Side-chain changes in a minibinder designed against HDDC2

The target was the 5'-deoxynucleotidase HDDC2.

Target sequence: MSDILKFLTLIGKLKATKRTGWVQRGVQSPESVSDHMYRMSIICFLLGGVTTDDTAAKLNKDHCIKLALAHDMAECIVGDLTPSDGVSKDEKHRKEKEAMEQLSELAGEQAGRELYELWEEYEYQKTPEANFVKDVDRFEMVLQAHEYESEENQPGRLQDFFDSTKRKFQHPLVKGWVDELNKTRNENIDGSK

Starting binder sequence: EKSKDEVMKEFLAQIPDEEDRDDFVEFQMDSMKGPKMKSSEEYLAYLKKVMAKQPEFRRLLKR

Folding the sequences together gives this model.
């Protein structure tokens, strides 16, 4: 099998790799890693389209989309690992680096280098674009958590995910979306009482 | 008898610093898969193992 076909086969595993946090919390139909990455990429398309904020005009939208698509690619390899005792942050980083090196070799010199550099840029939060995409990652998670709460008729059940991110959002565009989401969610919680 | 939600809430309450609680929750979202856990006791034991592997978090565990 060619290197490119091997690469695409590995990437295809992202469609079957369920996000660990949802699985551990017993969400009925947990999203895949690729589902998460796809919506993040779409959210990045909204950059600069609906705001008058000058900071939005300074970010490279196409680069943010690439960051969203590359940042979790290593999960196609690392997500198959199920250590019973968990993993340290350092061990997870080493495994992701090894996975991205493997993926980079299979993708060919030019594409492989770009994917590895995008992963590394995000991993180390090197740029304002990487910082923005991290905000998008957190926002996509709480949007998904709200949707699970609504779909499963369990208002407020996933509150800890909202609590853990509420002080971490930095970009004004994302803060605005989070504020609107929280207003909608709080109405649903209050209406269930 | 306790749900996994109740276990997580009680586990997080044992972490006094809000930032440390937030960081643990964020790390767990994208951590590697654990074993399938059928009971809340198994879930609590797993959370303790994960925290123990993080040198920066080990001081936060209450026994």
């Amino acid at each position: 099998m060619s290197d490119i076909l091997k690469f695409l086969t590995l990437i295809g595993k992202l469609k079957a790799t369920k996000r660990t946090g949802w699985v551990q919390r017993g969400v009925q139909s947990p999203e895949s890693v690729s589902d998460h990455m796809y919506r993040m990429s779409i959210i990045c398309f909204l950059l600069g389209g609906v705001t008058t904020d000058d900071t939005a005009a300074k970010l490279n939208k196409d680069h943010c989309i690439k960051l969203a698509l590359a940042h979790d690619m290593a999960e196609c390899i690392v997500g198959d690992l199920t250590p019973s005792d968990g993993v340290s942050k350092d061990e997870k980083h080493r495994k992701e680096k090894e996975a991205m090196e493997q993926l980079s070799e299979l993708a060919g010199e030019q594409a492989g280098r770009e994917l590895y550099e995008l992963w590394e840029e995000y991993e180390y939060q090197k740029t304002p674009e990487a910082n923005f995409v991290k905000d998008v990652d957190r926002f996509e998670m709480v949007l998904q958590a709200h949707e699970y709460e609504s779909e499963e008729n369990q208002p407020g059940r996933l509150q800890d995910f909202f609590d853990s991110t509420k002080r971490k959002f930095q970009h004004p565009l994302v803060k605005g979306w989070v504020d609107e989401l929280n207003k909608t969610r709080n109405e649903n919680i209050d209406g269930s009482k | 008898e306790k749900s996994k939600d109740e276990v997580m809430k009680e586990f997080l309450a044992q972490i006094p610093d809000e930032e440390d609680r937030d960081d643990f929750v964020e790390f767990q979202m994208d951590s590697m898969k654990g074993p399938k856990m059928k009971s809340s006791e198994e879930y609590l034991a797993y959370l303790k193992k994960v925290m123990a592997k993080q040198p920066e978090f080990r001081r936060l565990l209450k026994r």

All structures were computed, and each effect came from comparing predicted interfaces rather than from measurement.

(1) Together, V25I, P35S and K53Q lowered predicted affinity relative to the starting design, which remained the incumbent. In the binder, Val25 of helix 2 had rested against the target's Phe161 and Ser164, the loop residue Pro35 against its Ser84, and Lys53 of helix 3 along its Asp85–Ser88 loop. The variant could not be placed reliably, and the effects of added bulk, a looser backbone and lost charge were inseparable.

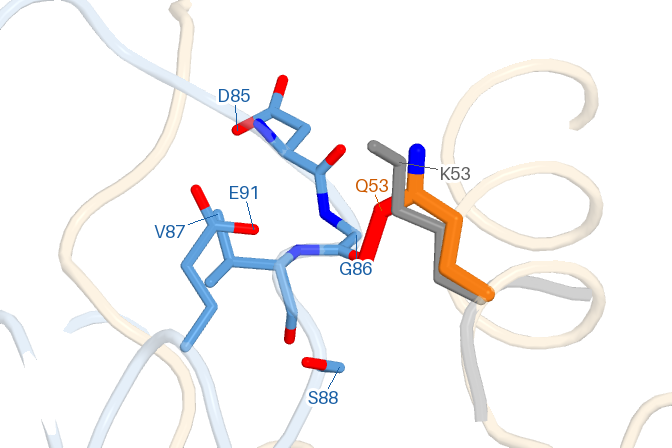
K53Q beside target Asp85–Ser88, with the old side chain gray, the new one orange and target residues blue. These views use one predicted model apiece and draw its polar contacts as dashes; some don't hold up in repeat predictions, and the text doesn't count them.

(2) D22E left predicted affinity about the same and was not kept. Either acid at this helix 2 position touched target Ser164 and formed a salt bridge with Arg167, suggesting that the pairing tolerated an extra methylene group.

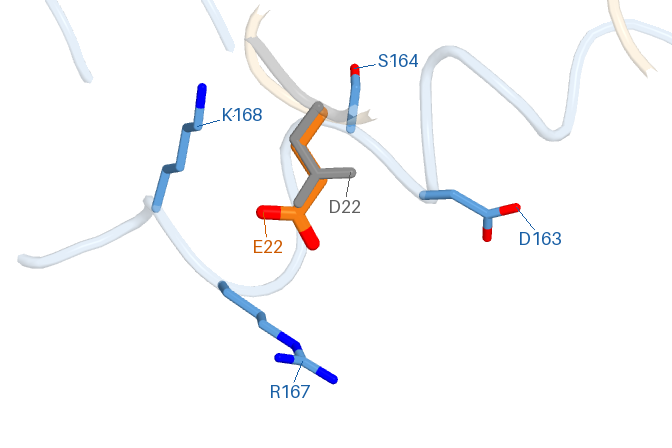
D22E with target Ser164 and Arg167.

(3) The calculation disfavored K53R. Binder Lys53 had lain along target Asp85–Ser88, whereas the variant had no dependable pose. Since arginine preserved the charge, its broad guanidinium group may have fitted that loop less well than the slender lysine.

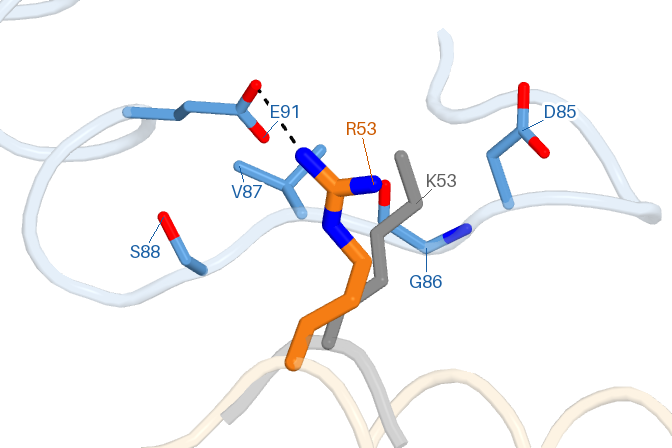
K53R with target Asp85–Ser88 and Glu91.

(4) Predicted affinity was far lower with L12D, E26K and K33N. Binder Leu12 in helix 1 had grazed target Asp160, and binder Lys33, in the loop after helix 2, had touched target Thr82. Glu26 in helix 2 had formed salt bridges to the target's Lys134, Arg138 and Lys168. No reliable complex emerged. Charge repulsion at positions 12 and 26 was plausible, although no change was isolated.

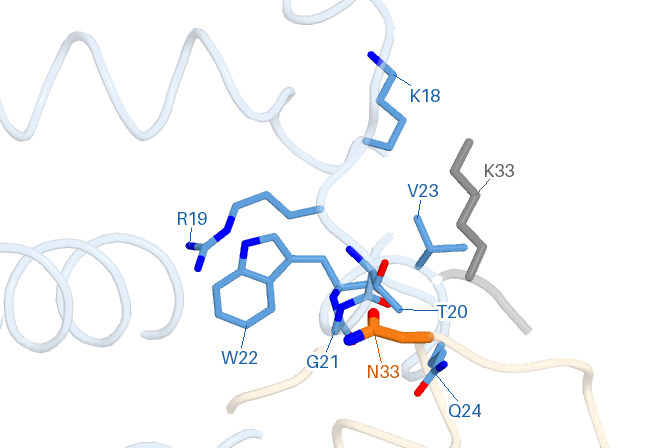
K33N near target Lys18–Gln24, with the variant laid onto the earlier pose.

(5) L12R alone was strongly disfavored by the calculation. The binder's placement became uncertain, although arginine might have paired with target Asp160. Leucine's marginal contact did not explain so large a loss; it may instead have supported the binder's own fold.

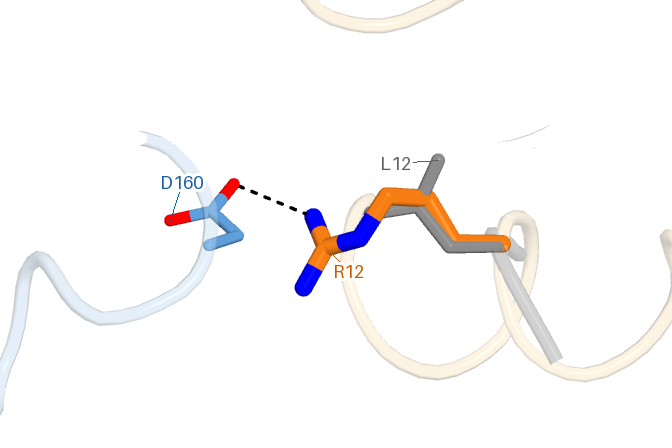
L12R beside target Asp160.

(6) With K4L, D23E and K33R, predicted affinity was far higher, and the variant became the incumbent. In helix 1, Lys4 had only brushed target Gln24, whereas Leu4 lay against Gly26. Binder Asp5 and Met8 now leaned on target Arg25, though binder Lys9 also approached that like charge. Glu23 in helix 2 preserved the salt bridge to target Lys168. Arg33 exchanged target Thr82 for Thr20 and hydrogen-bonded to the backbone of Lys18 and Gly79, as suits a side chain rich in donors. No single change could be credited.

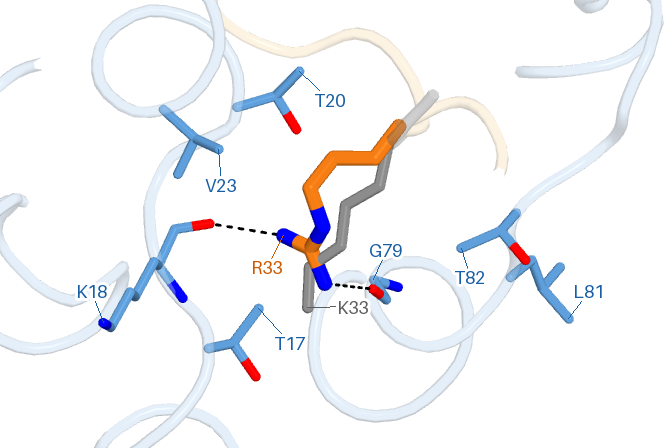
K33R among target Lys18, Thr20, Gly79 and Thr82.

(7) S31N gave a far lower predicted affinity than the incumbent. This loop position kept its backbone hydrogen bond to target Thr20, and binder Met32 and Gly34 gained similar bonds. Binder Asp5 and Met8, however, no longer rested on target Arg25. That distant loss may have outweighed the gains, but the local contacts offered no explanation.

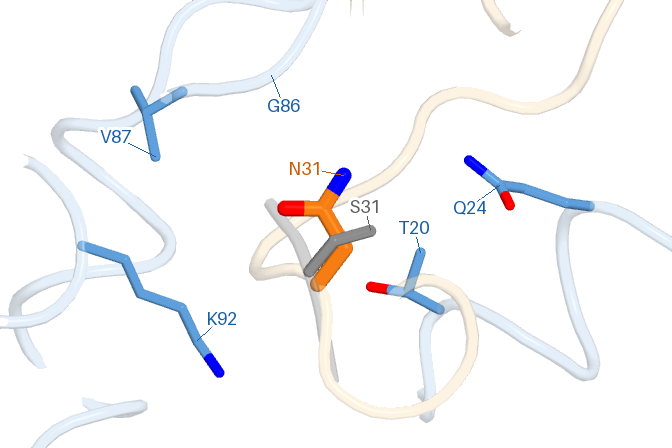
S31N with target Thr20, Gln24 and Val87.

(8) The calculation strongly disfavored the combination of L4P, D5E and P35A. Position 4 moved from target Gly26 to Arg25, while Glu5 retained target Arg157 but lost aspartate's salt bridge to Arg25. Ala35 left target Ser84 and only skimmed Val23 and Gln24, and binder Glu23 lost its pairing with target Lys168. Weaker charge pairing and a proline in helix 1 could both have contributed.

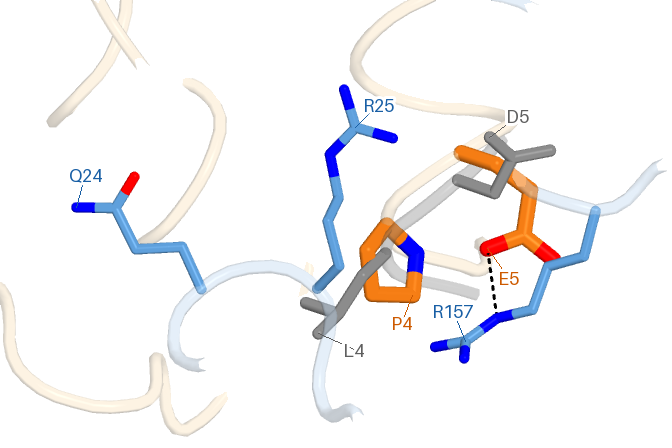
D5E and L4P near target Arg25 and Arg157, with the old binder laid onto the new pose.

(9) Predicted affinity fell sharply with D30Q. Asp30, at the end of helix 2, had formed a salt bridge with target Arg19 and a backbone hydrogen bond with Lys92, despite the nearby target acids Asp72 and Asp137. Glutamine scarcely reached target Lys92 and Lys134. The ion pair was apparently worth more than relief from repulsion, although helix 1 also lost packing against target Arg25.

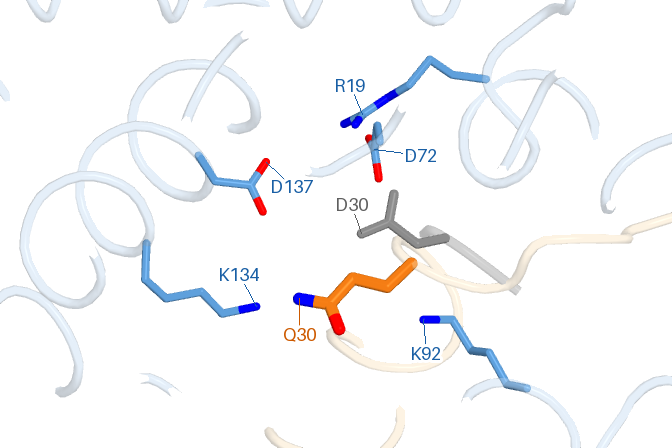
D30Q among target Arg19, Asp72, Lys92 and Asp137.

(10) A variant carrying D5H, E23K and M32E was heavily disfavored by the calculation. Binder Asp5 had paired with target Arg25 and Arg157, and binder Glu23 with target Lys168. Met32 in the binder's loop had nestled among target Val78, Leu81, Pro83, Val87 and Lys95. Without a trustworthy pose, the likely causes could only be inferred: lost salt bridges and a charge in a largely nonpolar pocket.

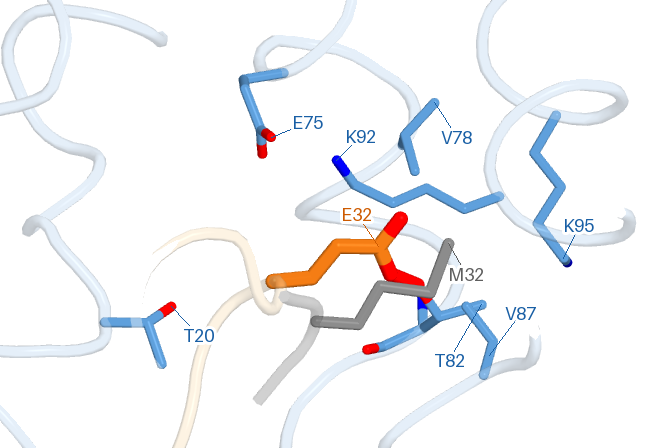
M32E with target Val78, Val87 and Lys95.

(11) L61P raised predicted affinity and was carried forward. Neither residue, in the binder's C-terminal tail, made persistent contact with the target, and binder Arg33 lost its hydrogen bond to target Gly79. The contacts did not account for the gain.

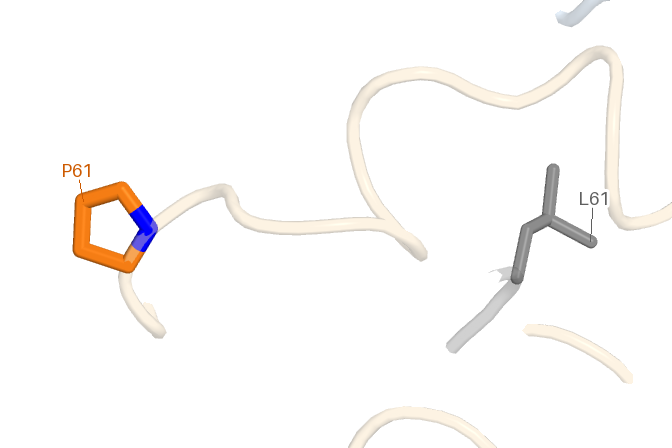
L61P, with the old binder laid onto the new pose and no target residue near enough to draw.

(12) F27E, D30K and M32F together made predicted affinity much lower. Phe27 in helix 2 had lain against target Lys89 and Lys92, while binder Asp30 had paired with target Arg19 and binder Met32 had occupied its pocket. The variant's position was unresolved. Lost aromatic packing, a lysine facing Arg19, or a rigid ring replacing flexible methionine could each have been responsible.

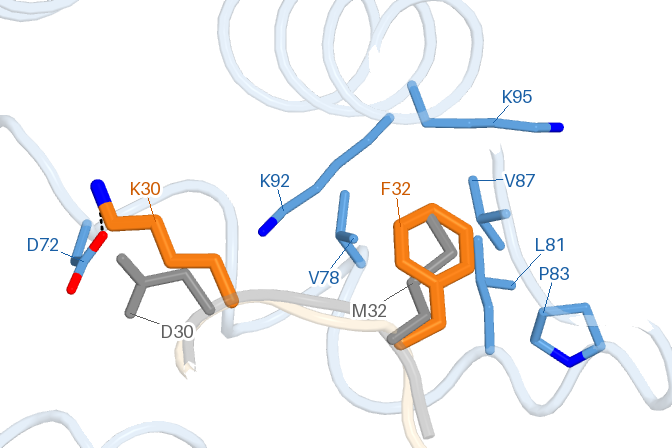
M32F and D30K with target Asp72, Val78, Leu81 and Lys92.

(13) The reversion E23D was disfavored by the calculation. In the incumbent, Glu23 reached both Lys89 and Lys168 of the target, whereas aspartate paired only with Lys168. With charge unchanged, glutamate's longer reach was the probable advantage.

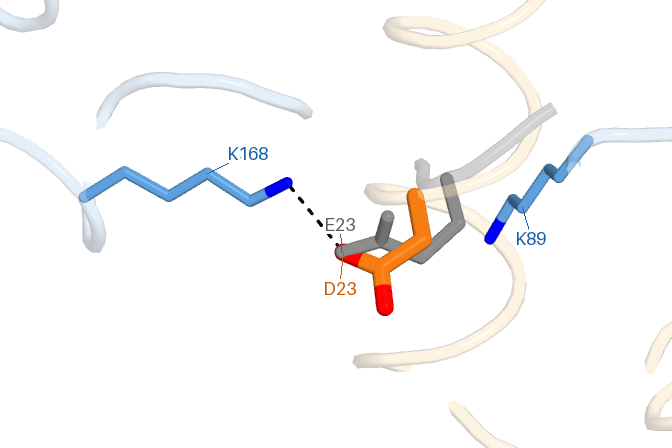
E23D with target Lys89 and Lys168.

(14) M8D greatly lowered predicted affinity. Like methionine, the aspartate in helix 1 touched target Arg25, and it added a salt bridge there, but binder Asp5 lost both its packing and its salt bridge with that arginine. The new acid seemed to displace an existing partner while sacrificing nonpolar surface.

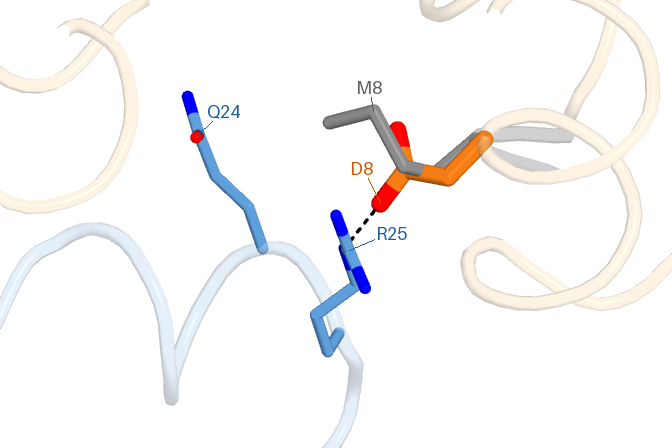
M8D beside target Gln24 and Arg25.

(15) The calculation favored E26L, S31N and K48E together, and all passed into the incumbent. Binder Glu26 had paired with target Arg138 and Lys168; leucine instead settled against Met141, Ser164 and Lys168. Asn31 kept the backbone hydrogen bond to target Thr20, and position 48 in helix 3 had no lasting target contact before or after. Because S31N alone had been strongly disfavored in an earlier background, nonpolar packing by Leu26 was a plausible, though unisolated, source of the gain.

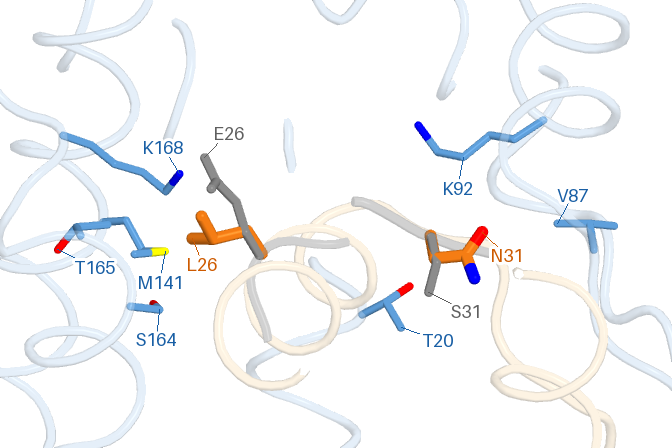
E26L and S31N with target Thr20, Met141, Ser164 and Lys168.

(16) Predicted affinity was far lower for E23K, L26H and E56K. The variant yielded no credible pose. Binder Lys23 would have faced target Lys89 and Lys168, glutamate's former partners, and His26 would have brought a polar ring to the patch around target Met141. Glu56, in the binder's tail, had lacked a stable contact, making it the least likely cause.

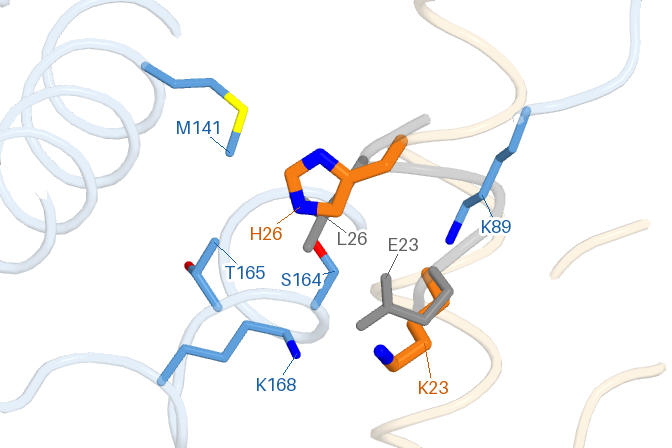
L26H and E23K near target Lys89, Met141 and Lys168, with the variant laid onto the earlier pose.

(17) M8Q was disfavored by the calculation. Binder Met8 had covered target Gln24 and Arg25; glutamine kept the Arg25 contact and hydrogen-bonded to target Asp160. The binder shifted, its Asp5 no longer resting on Arg25 and its Lys9 losing a hydrogen bond to the backbone of target Arg157. As with M8D, a new polar interaction appeared to come at the expense of neighboring contacts.

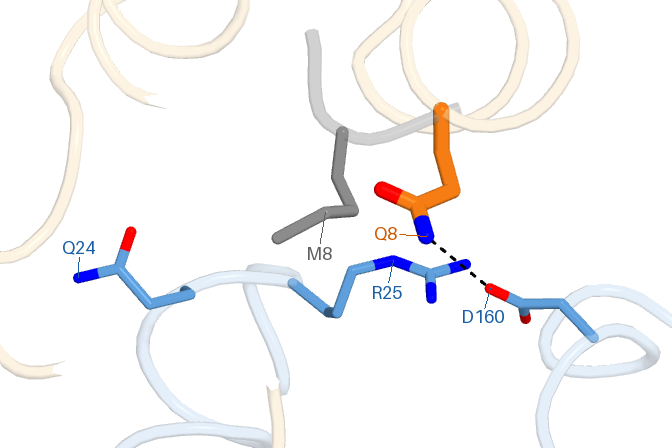
M8Q with target Gln24, Arg25 and Asp160.

The best design was variant 15, which carried K4L, D23E, E26L, S31N, K33R, K48E and L61P and had a far higher predicted affinity than the starting design.

Final binder sequence: EKSLDEVMKEFLAQIPDEEDRDEFVLFQMDNMRGPKMKSSEEYLAYLEKVMAKQPEFRRLPKR

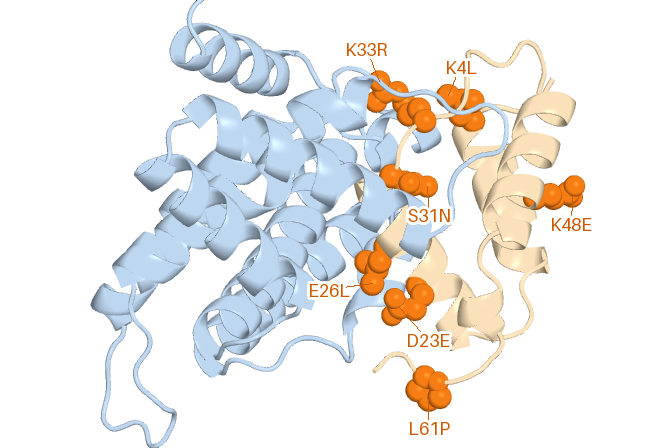
The final complex, with the target pale blue, the binder pale orange and side chains that differ from the start as orange spheres.

Overall, the predictions favored a binder that met the target's basic residues with well-placed acids: Asp5 for target Arg25 and Arg157, either acid at position 22 for Arg167, the longer Glu23 for Lys89 and Lys168, and Asp30 for Arg19. Nonpolar binder residues supplied much of the packing, with Met8 on target Arg25, Val25, Leu26 and the unvaried Met29 around target Met141 and Phe161, and Met32 in the pocket lined by target Val78, Leu81 and Val87. Leucine at binder position 12 and lysine at 53 were each preferred to arginine, whereas support for Leu4, Val25, Leu26, Met32 and Arg33, as for Asp5, came only from combined changes and modelled contacts. The calculation disfavored polar replacements of Met8, neutralizing Asp30, shortening Glu23, and combinations that put lysine at position 23, 26 or 30. An added hydrogen bond or salt bridge was no guarantee of higher predicted affinity, particularly when helix 1 loosened its hold on target Arg25.